A nanobody against a DUF2750 domain-containing protein from Mucilaginibacter

The target was a DUF2750 domain-containing protein from the bacterium Mucilaginibacter, and the sequence used may represent a single domain of it. The binder was a 118-residue nanobody (VHH).

Target sequence: MESPEIVKHTWQQLVERLTTRFNSEGYQVVQFQHHDQVFGSCYIIWSNNQEALRLTWDGKECWFLLEETMLPISAQSPWQEIIVMPFDPDEHDALYAKTLIDDIMDSLE

Starting nanobody: QVQLVESGGGLVQAGGSLRLSCAASGSTDSVRNVGWYRQAPGKERELVAAIGRSGIITYYADSVKGRFTISRDNAKNTVYLQMNSLKPEDTAVYYCAANVRGEYRLYWGQGTQVTVSS

Structure prediction before any mutation:
């Protein structure tokens, strides 16, 4: 049960930076989950009083996905994608991972 | 506000090529990630390709890998989709959509029709 270390590191950096940014805008972490295949797929959700944002690493599709929805959150929530950033750990290196993080954070500034 | 206008669609024979353009106007410095989506009649809209502001991070749906290339020219505020080896199943309305700095939604163009004949 493992994801490549570069994916784990990228995820940790993204979550740290996004949480800082979203906390400054009144969002707080309300949910997170790792699937049984540890870092095969995982997500985290931040929410304020009206809407939620979700970051997903999809280990099957090999992408980071940022989505939004309105409250309340349920299995039927209509999540709408905002940012899709592919990351193939077999082809992409640390410079690519840094560029990916920078592109995501620039999208939110 | 940002406005997106697609162009370059048309009728083409299978095996042919088209180049779509997505030109941004308005607050173009705020445009970040851009994606191309397509919707065929009776089908769900699907993401075909996407590109980050850097121009380096790109996504392609499996159905178009190796045939389509997304690129951007930030000086012209335009994103391109080069579509080669077109197939009838590529027939759809193609839309560009972009996220804008600090906004948690997508801005959409009006779409351009691509029709690939046998």
């Amino acid at each position: 049960m493992e994801s490549p270390e570069i994916v784990k590191h990228t995820w940790q950096q993204l979550v740290e930076r996004l949480t800082t940014r979203f906390n400054s805008e009144g969002y707080q972490v309300v949910q997170f989950q790792h699937h049984d295949q540890v870092f095969g797929s995982c997500y985290i959700i931040w929410s304020n009083n009206q809407e939620a944002l979700r970051l997903t690493w999809d280990g099957k599709e090999c992408w980071f996905l940022l989505e939004e929805t309105m409250l309340p959150i349920s299995a039927q929530s209509p999540w709408q994608e905002i940012i899709v950033m592919p990351f193939d750990p077999d082809e992409h290196d640390a410079l690519y991972a840094k560029t990916l993080i920078d592109d995501i954070m620039d999208s939110l500034e | 506000q940002v406005q997106l206008v697609e162009s370059g669609g048309g009728l083409v024979q299978a095996g042919g090529s088209l180049r779509l353009s997505c030109a941004a106007s308005g607050s173009t410095d705020s445009v970040r990630n851009v994606g191309w989506y397509r919707q065929a009649p009776g089908k769900e809209r699907e993401l075909v390709a996407a590109i980050g502001r850097s121009g380096i991070i790109t996504y392609y749906a499996d159905s178009v890998k190796g045939r389509f290339t997304i690129s951007r020219d930030n000086a012209k505020n335009t994103v391109y989709l080069q579509m080669n080896s077109l197939k009838p199943e590529d027939t759809a309305v193609y839309y560009c959509a972009a996220n804008v700095r600090g906004e948690y939604r997508l801005y959409w163009g009006q779409g351009t029709q691509v029709t690939v004949s046998s």

The site spanned both helices and strands of the target. The helices contributed Phe22, Glu25 and the stretch from Leu100 to Leu108, while the strands contributed Glu51, Leu53, Trp63, Glu68 and the run from Gln80 to Pro86. The surface thus mixed hydrophobic side chains with acidic ones.

All structures and binding outcomes described here were computed, and none was measured in an assay. Residues are numbered sequentially along each chain, not by an antibody scheme. At each step, a script edited the current lead, meaning the best design so far, and the variant was compared with it. The first lead was the starting nanobody, which could not be placed on the target with confidence.

Step 1. Within the binder, R32Y/G102N decreased the predicted affinity for the target. The edits replaced a positive charge in CDR1 with an aromatic ring and gave a flexible CDR3 glycine a polar side chain. Neither design had a reliable pose, so no contact could account for the decline. The starting nanobody remained the lead.

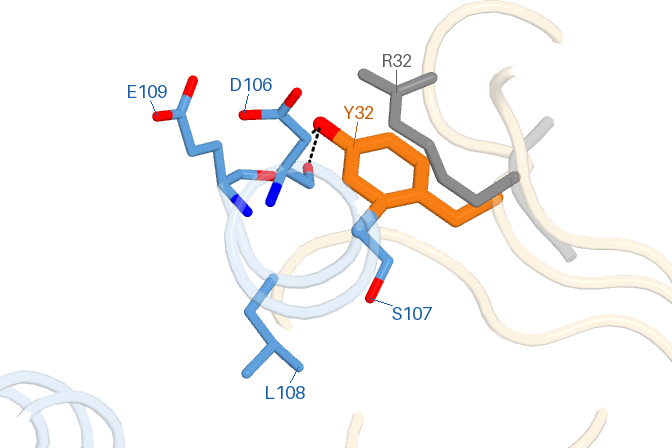
The R32Y edit near target Asp106, Ser107, Leu108 and Glu109, with the old side chain in gray, the new one in orange and target residues in blue. Each close-up shows one of several predicted models, with close polar atoms joined by dashes; the discussion ignores those that don't recur across predictions.

Step 2. Swapped into the current lead, S54Y/Y104K impaired modelled binding. CDR2 gained a bulky ring in place of a small hydroxyl side chain, and CDR3 exchanged a ring for a flexible, charged one. The placement stayed uncertain and the two effects could not be separated. Both edits were dropped.

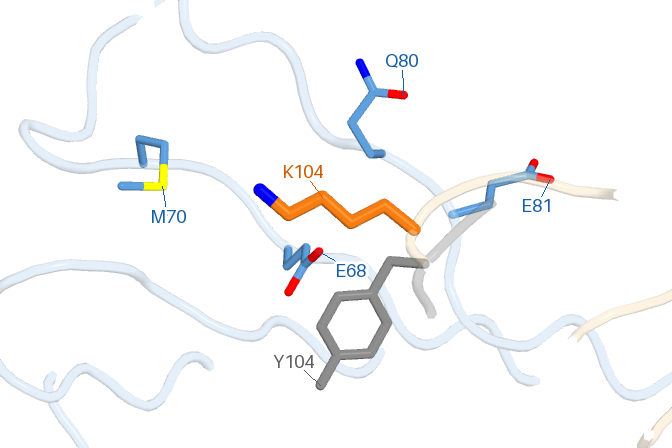
The Y104K edit with target Glu68, Met70, Gln80 and Glu81, the old binder laid onto the new pose.

Step 3. The binder was changed by N33K/I57S, and what followed was weaker predicted binding. A lysine in CDR1 might seem suited to an acidic surface, but paired with the loss of a hydrophobic CDR2 side chain it produced no dependable pose. The lead was unchanged.

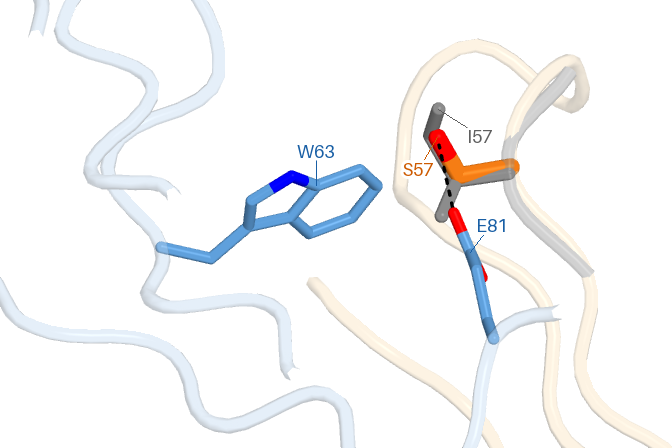
The I57S edit with target Trp63 and Glu81, the old binder laid onto the new pose.

Step 4. With I57S alone, binding was expected to decrease relative to the current lead. Exchanging this branched hydrocarbon for a small polar group was therefore unfavorable in the starting sequence even without the lysine. No trustworthy contacts were available to explain why, and Ile57 was retained.

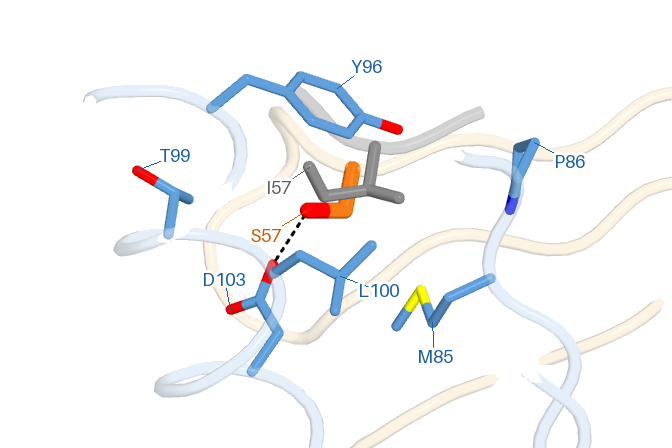
The I57S edit near target Met85, Pro86, Tyr96, Thr99, Leu100 and Asp103.

Step 5. For N99S, the computed verdict on binding was unfavorable. The edit shortened a polar side chain in CDR3, and the nanobody still had no well-defined position on the target. The starting sequence was kept.

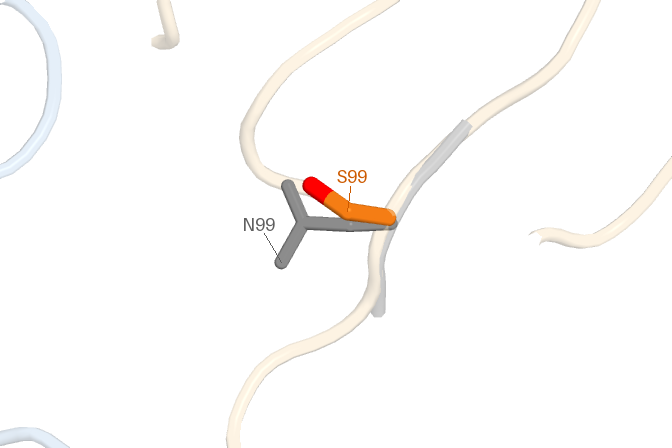
The N99S edit, the old binder laid onto the new pose, with no target residue close enough to be drawn.

Step 6. Within the binder, G52F greatly increased the predicted affinity. A confident pose emerged, in which the new CDR2 phenylalanine packed against target Ile83 and Met85 on a strand and Leu100, Asp103 and Ile104 on a helix. Glycine had offered no side chain to this largely hydrophobic patch. The ring probably served as an anchor, burying nonpolar surface between the two structural elements and fixing the nanobody's orientation. This variant became the lead.

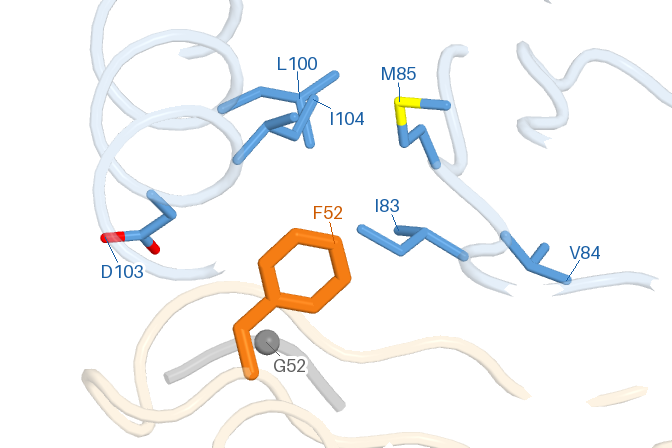
The G52F edit among target Ile83, Val84, Met85, Leu100, Asp103 and Ile104.

Step 7. Introduced into the current lead, R32K/N33T severely impaired modelled binding. In the lead's CDR1, Arg32 had rested against target Ser107, and Asn33 had only grazed Ile83 and Ser107. The replacements preserved the charge of one and the polarity of the other, yet the pose was no longer reliable. The shape or hydrogen-bonding geometry of these side chains may have mattered, though the loss could not be assigned to either. Neither edit was kept.

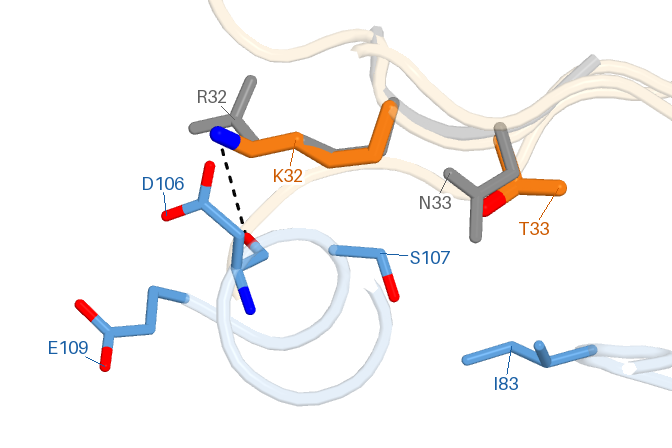
The R32K/N33T edits near target Ile83, Asp106, Ser107 and Glu109.

Step 8. The binder was changed by N33D/F52Y, and predicted binding fell sharply. The light contacts of binder Asn33 and the extensive packing of Phe52 gave way to an uncertain placement. Aspartate brought negative charge toward an already acidic surface, and tyrosine added a hydroxyl to a ring that had sat among mostly nonpolar residues. Either could have been costly, and the pair was discarded.

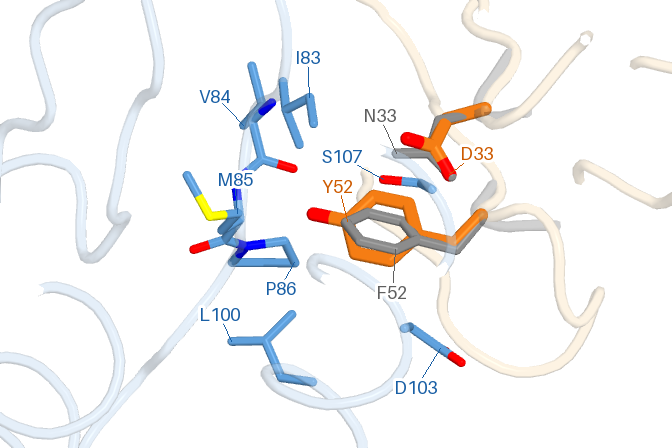
The N33D/F52Y edits with target Ile83, Met85, Leu100, Asp103 and Ser107, the variant laid onto the earlier design's pose.

Step 9. With I57S, now in the Phe52 background, binding was expected to decrease relative to the current lead. Binder Ile57 had packed against target Pro86, Tyr96, Thr99 and Leu100. Serine gave up these contacts to lie against target Asp103 and hydrogen-bond to it, while binder Asn99 gained a hydrogen bond to the backbone of target Ser107. In this setting, the new polar interactions apparently did not repay the lost packing. Ile57 stayed.

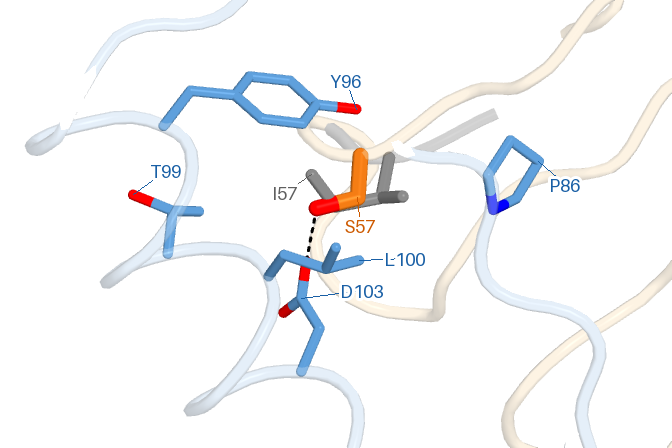
The I57S edit beside target Pro86, Tyr96, Thr99, Leu100 and Asp103.

Step 10. For I56V, the predicted effect on binding was unfavorable. This CDR2 residue touched target Thr99 both as isoleucine and as valine. The shorter side chain may have covered less surface, but the contacts themselves did not explain the result. The edit was not carried forward.

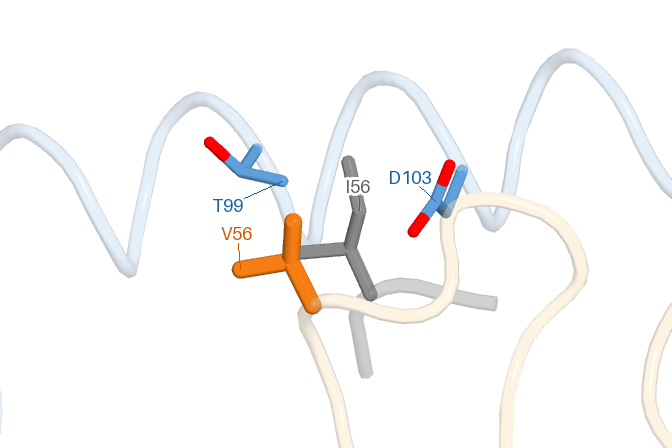
The I56V edit beside target Thr99 and Asp103.

Step 11. Within the binder, R32L greatly decreased the predicted affinity. Arg32 had packed on target Ser107, and with leucine in its place the nanobody could no longer be positioned confidently. This single edit showed that the CDR1 arginine mattered more than its modest contact suggested. A plausible reason was that its long, positively charged side chain complemented the end of the target helix, near Asp106 and Glu109. Arg32 was retained.

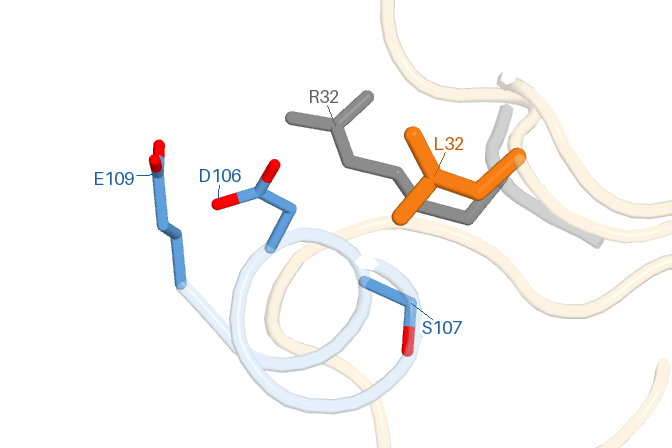
The R32L edit near target Asp106, Ser107 and Glu109.

Step 12. Placed in the current lead, R53K strongly impaired computed binding. Both arginine and lysine at this CDR2 position made only marginal contact with target Asp106, so the contacts did not account for so large a loss. Positive charge alone was evidently insufficient, perhaps because arginine's longer reach and broad guanidinium group were better suited to a carboxylate. The lead kept Arg53.

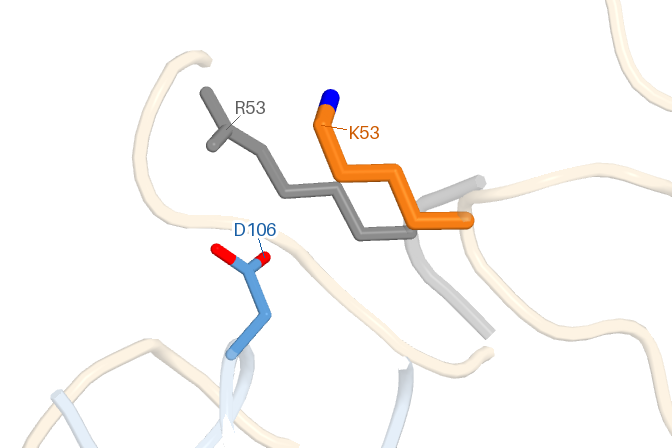
The R53K edit beside target Asp106.

Step 13. The binder was changed by I57V, and the predicted consequence was weaker binding. Valine kept the same target partners as isoleucine: Pro86, Tyr96, Thr99 and Leu100. Elsewhere, binder Tyr104 in CDR3 lost its packing against target Glu25. Removing a methylene group may have loosened the fit or subtly shifted the nanobody, although the local contacts showed no cause. The edit was dropped.

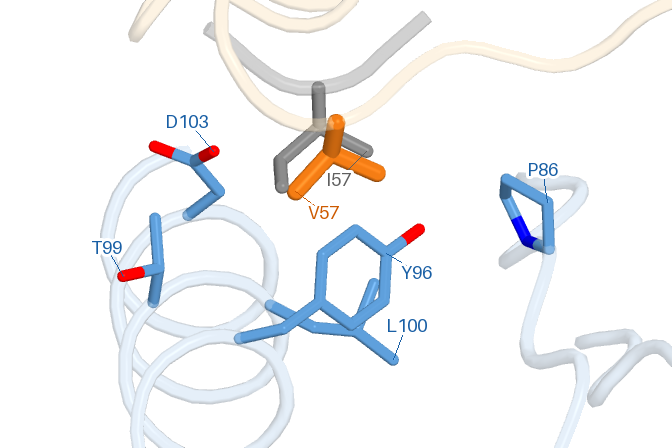
The I57V edit beside target Pro86, Tyr96, Thr99, Leu100 and Asp103.

Step 14. With F52L/N99L, binding was expected to increase relative to the current lead. Binder Leu52 packed on target Ile83 and Asp103, a smaller footprint than that of phenylalanine. In CDR3, Asn99 had merely brushed target Ile82, Ile83 and Ser107, whereas Leu99 packed against the two isoleucines, a better chemical match. Binder Asn33 gained a hydrogen bond to the backbone of target Ile82, the Ser54 backbone gained one to target Asp103, and Tyr59 came to rest on target Val84. Binder Ile57 lost contact with target Thr99. These changes suggested that the whole interface had resettled, and neither edit could be credited alone. Both entered the lead.

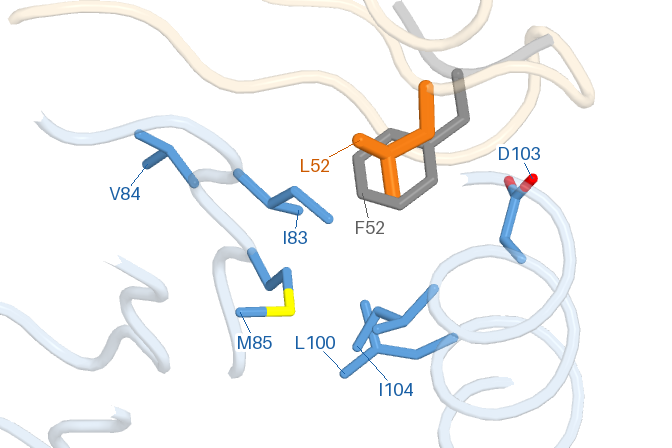
The F52L edit among target Ile83, Val84, Met85, Leu100, Asp103 and Ile104.

Step 15. For I57Q/Y104M, the computed verdict was strongly unfavorable. Binder Ile57 had touched target Tyr96 and Leu100. Binder Tyr104 had packed against target Phe22, Glu25, Tyr27, Leu53, Ile82 and Leu108, and had hydrogen-bonded to Glu25. The variant had no dependable pose. Methionine offered neither a flat ring nor a hydroxyl, which made it a likely contributor, but the glutamine's share was unknown. The lead was unchanged.

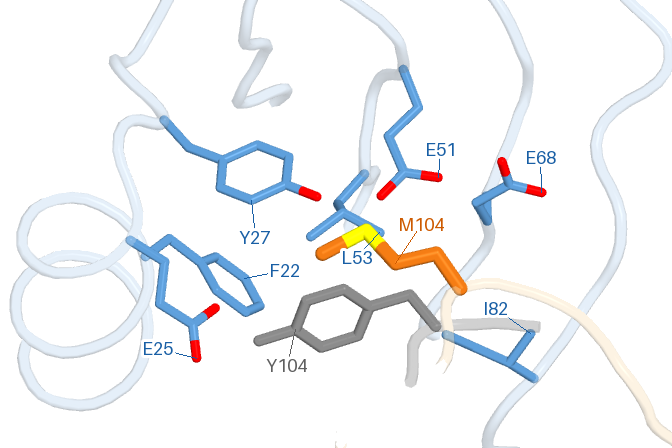
The Y104M edit with target Phe22, Glu25, Tyr27, Leu53 and Ile82, the variant laid onto the earlier design's pose.

Step 16. Within the binder, now carrying Leu52 and Leu99, I57S increased the predicted affinity. Serine left target Tyr96 and Leu100 and, as in step 9, packed against Asp103 and hydrogen-bonded to it. Binder Leu52 gained contact with target Met85, the Arg53 backbone hydrogen-bonded to target Ser107, and Arg105 packed on target Glu68. In exchange, the binder lost the Ser54 backbone bond to target Asp103, the contact of Ile56 with target Thr99, and that of Leu99 with target Ile83. The reversal from step 9 probably reflected the changed surroundings: isoleucine now had less packing to surrender, so the same hydrogen bond came at a lower cost. Ser57 joined the lead.

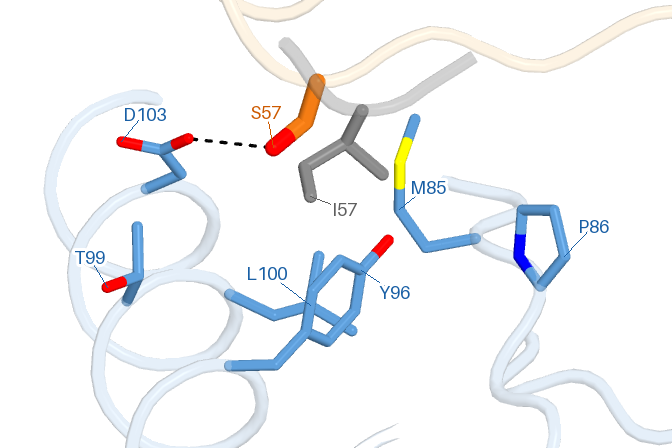
The I57S edit near target Met85, Pro86, Tyr96, Thr99, Leu100 and Asp103.

Step 17. Swapped into the current lead, Y104P severely impaired modelled binding. The CDR3 tyrosine had occupied the mostly hydrophobic pocket lined by target Phe22, Tyr27, Leu53, Ile82 and Leu108, with its hydrogen bond to Glu25. With proline, the pose became unreliable. Proline could supply neither the reach nor the hydroxyl, and it may also have distorted the loop. Tyr104 was retained.

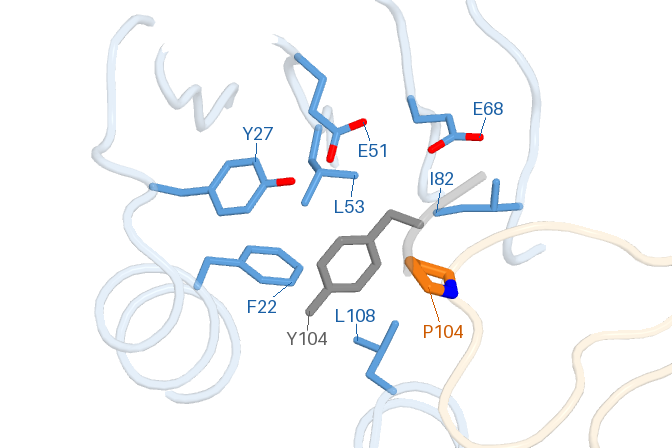
The Y104P edit among target Phe22, Tyr27, Leu53, Ile82 and Leu108.

Step 18. The binder was changed by N33M, and a large loss of predicted binding followed. Binder Asn33 had hydrogen-bonded to the backbone of target Ile82 and packed on Ser107. The variant adopted a different pose, with Met33 against target Thr69, Met70 and Pro78. A short amide can pair with an exposed strand backbone as methionine cannot, so Asn33 probably helped hold the original alignment. The edit was discarded.

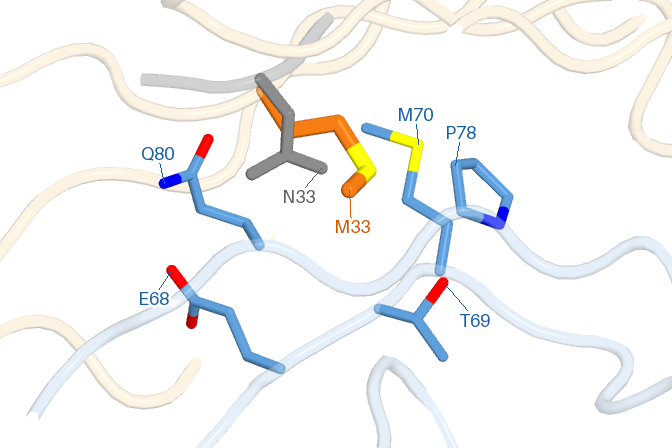
The N33M edit with target Glu68, Thr69, Met70, Pro78 and Gln80, the old binder laid onto the new pose.

The best design was that of step 16, which differed from the start by G52L/I57S/N99L. It had a confidently modelled interface and was predicted to bind far better than the starting nanobody.

Final nanobody: QVQLVESGGGLVQAGGSLRLSCAASGSTDSVRNVGWYRQAPGKERELVAAILRSGISTYYADSVKGRFTISRDNAKNTVYLQMNSLKPEDTAVYYCAALVRGEYRLYWGQGTQVTVSS

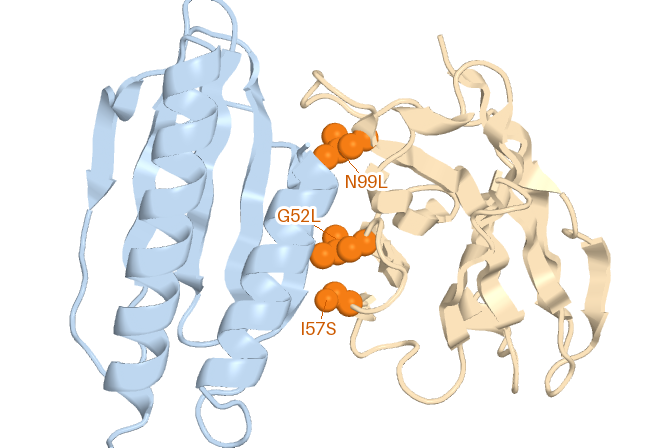
The whole final complex, with the target in pale blue, the binder in pale orange and the side chains that differ from the start as orange spheres.

For this target, the predictions favored hydrophobic anchors bordered by closely matched polar groups. Binder position 52 needed a nonpolar side chain for the patch around target Met85 and Ile104. Phenylalanine established the pose, and leucine did better when accompanied by Leu99, which packed on target Ile82. At binder position 104, tyrosine was favored, with its ring in the pocket near target Phe22 and Leu108 and a hydrogen bond to Glu25.

Around these anchors, the models favored arginines and small hydrogen-bonding residues. Binder Arg32 bonded to the backbone of target Glu109, Arg53 formed a salt bridge with target Asp106, and Asn33 engaged the backbone of target Ile82. Binder Ser54 and Ser57 both hydrogen-bonded to target Asp103. Other contacts came from positions that were never varied: binder Arg105 formed a salt bridge with target Glu51, Tyr37 hydrogen-bonded to target Gln80 and the Glu81 backbone, and Leu47, Tyr59 and Leu106 packed along the target strands.

The predictions argued against leaving glycine at binder position 52, replacing Arg32, Asn33 or Tyr104, substituting lysine for Arg53, or trimming Ile56 to valine. Position 57 depended on its context: isoleucine was preferred while it packed broadly against the target, and serine only once Leu52 and Leu99 were in place.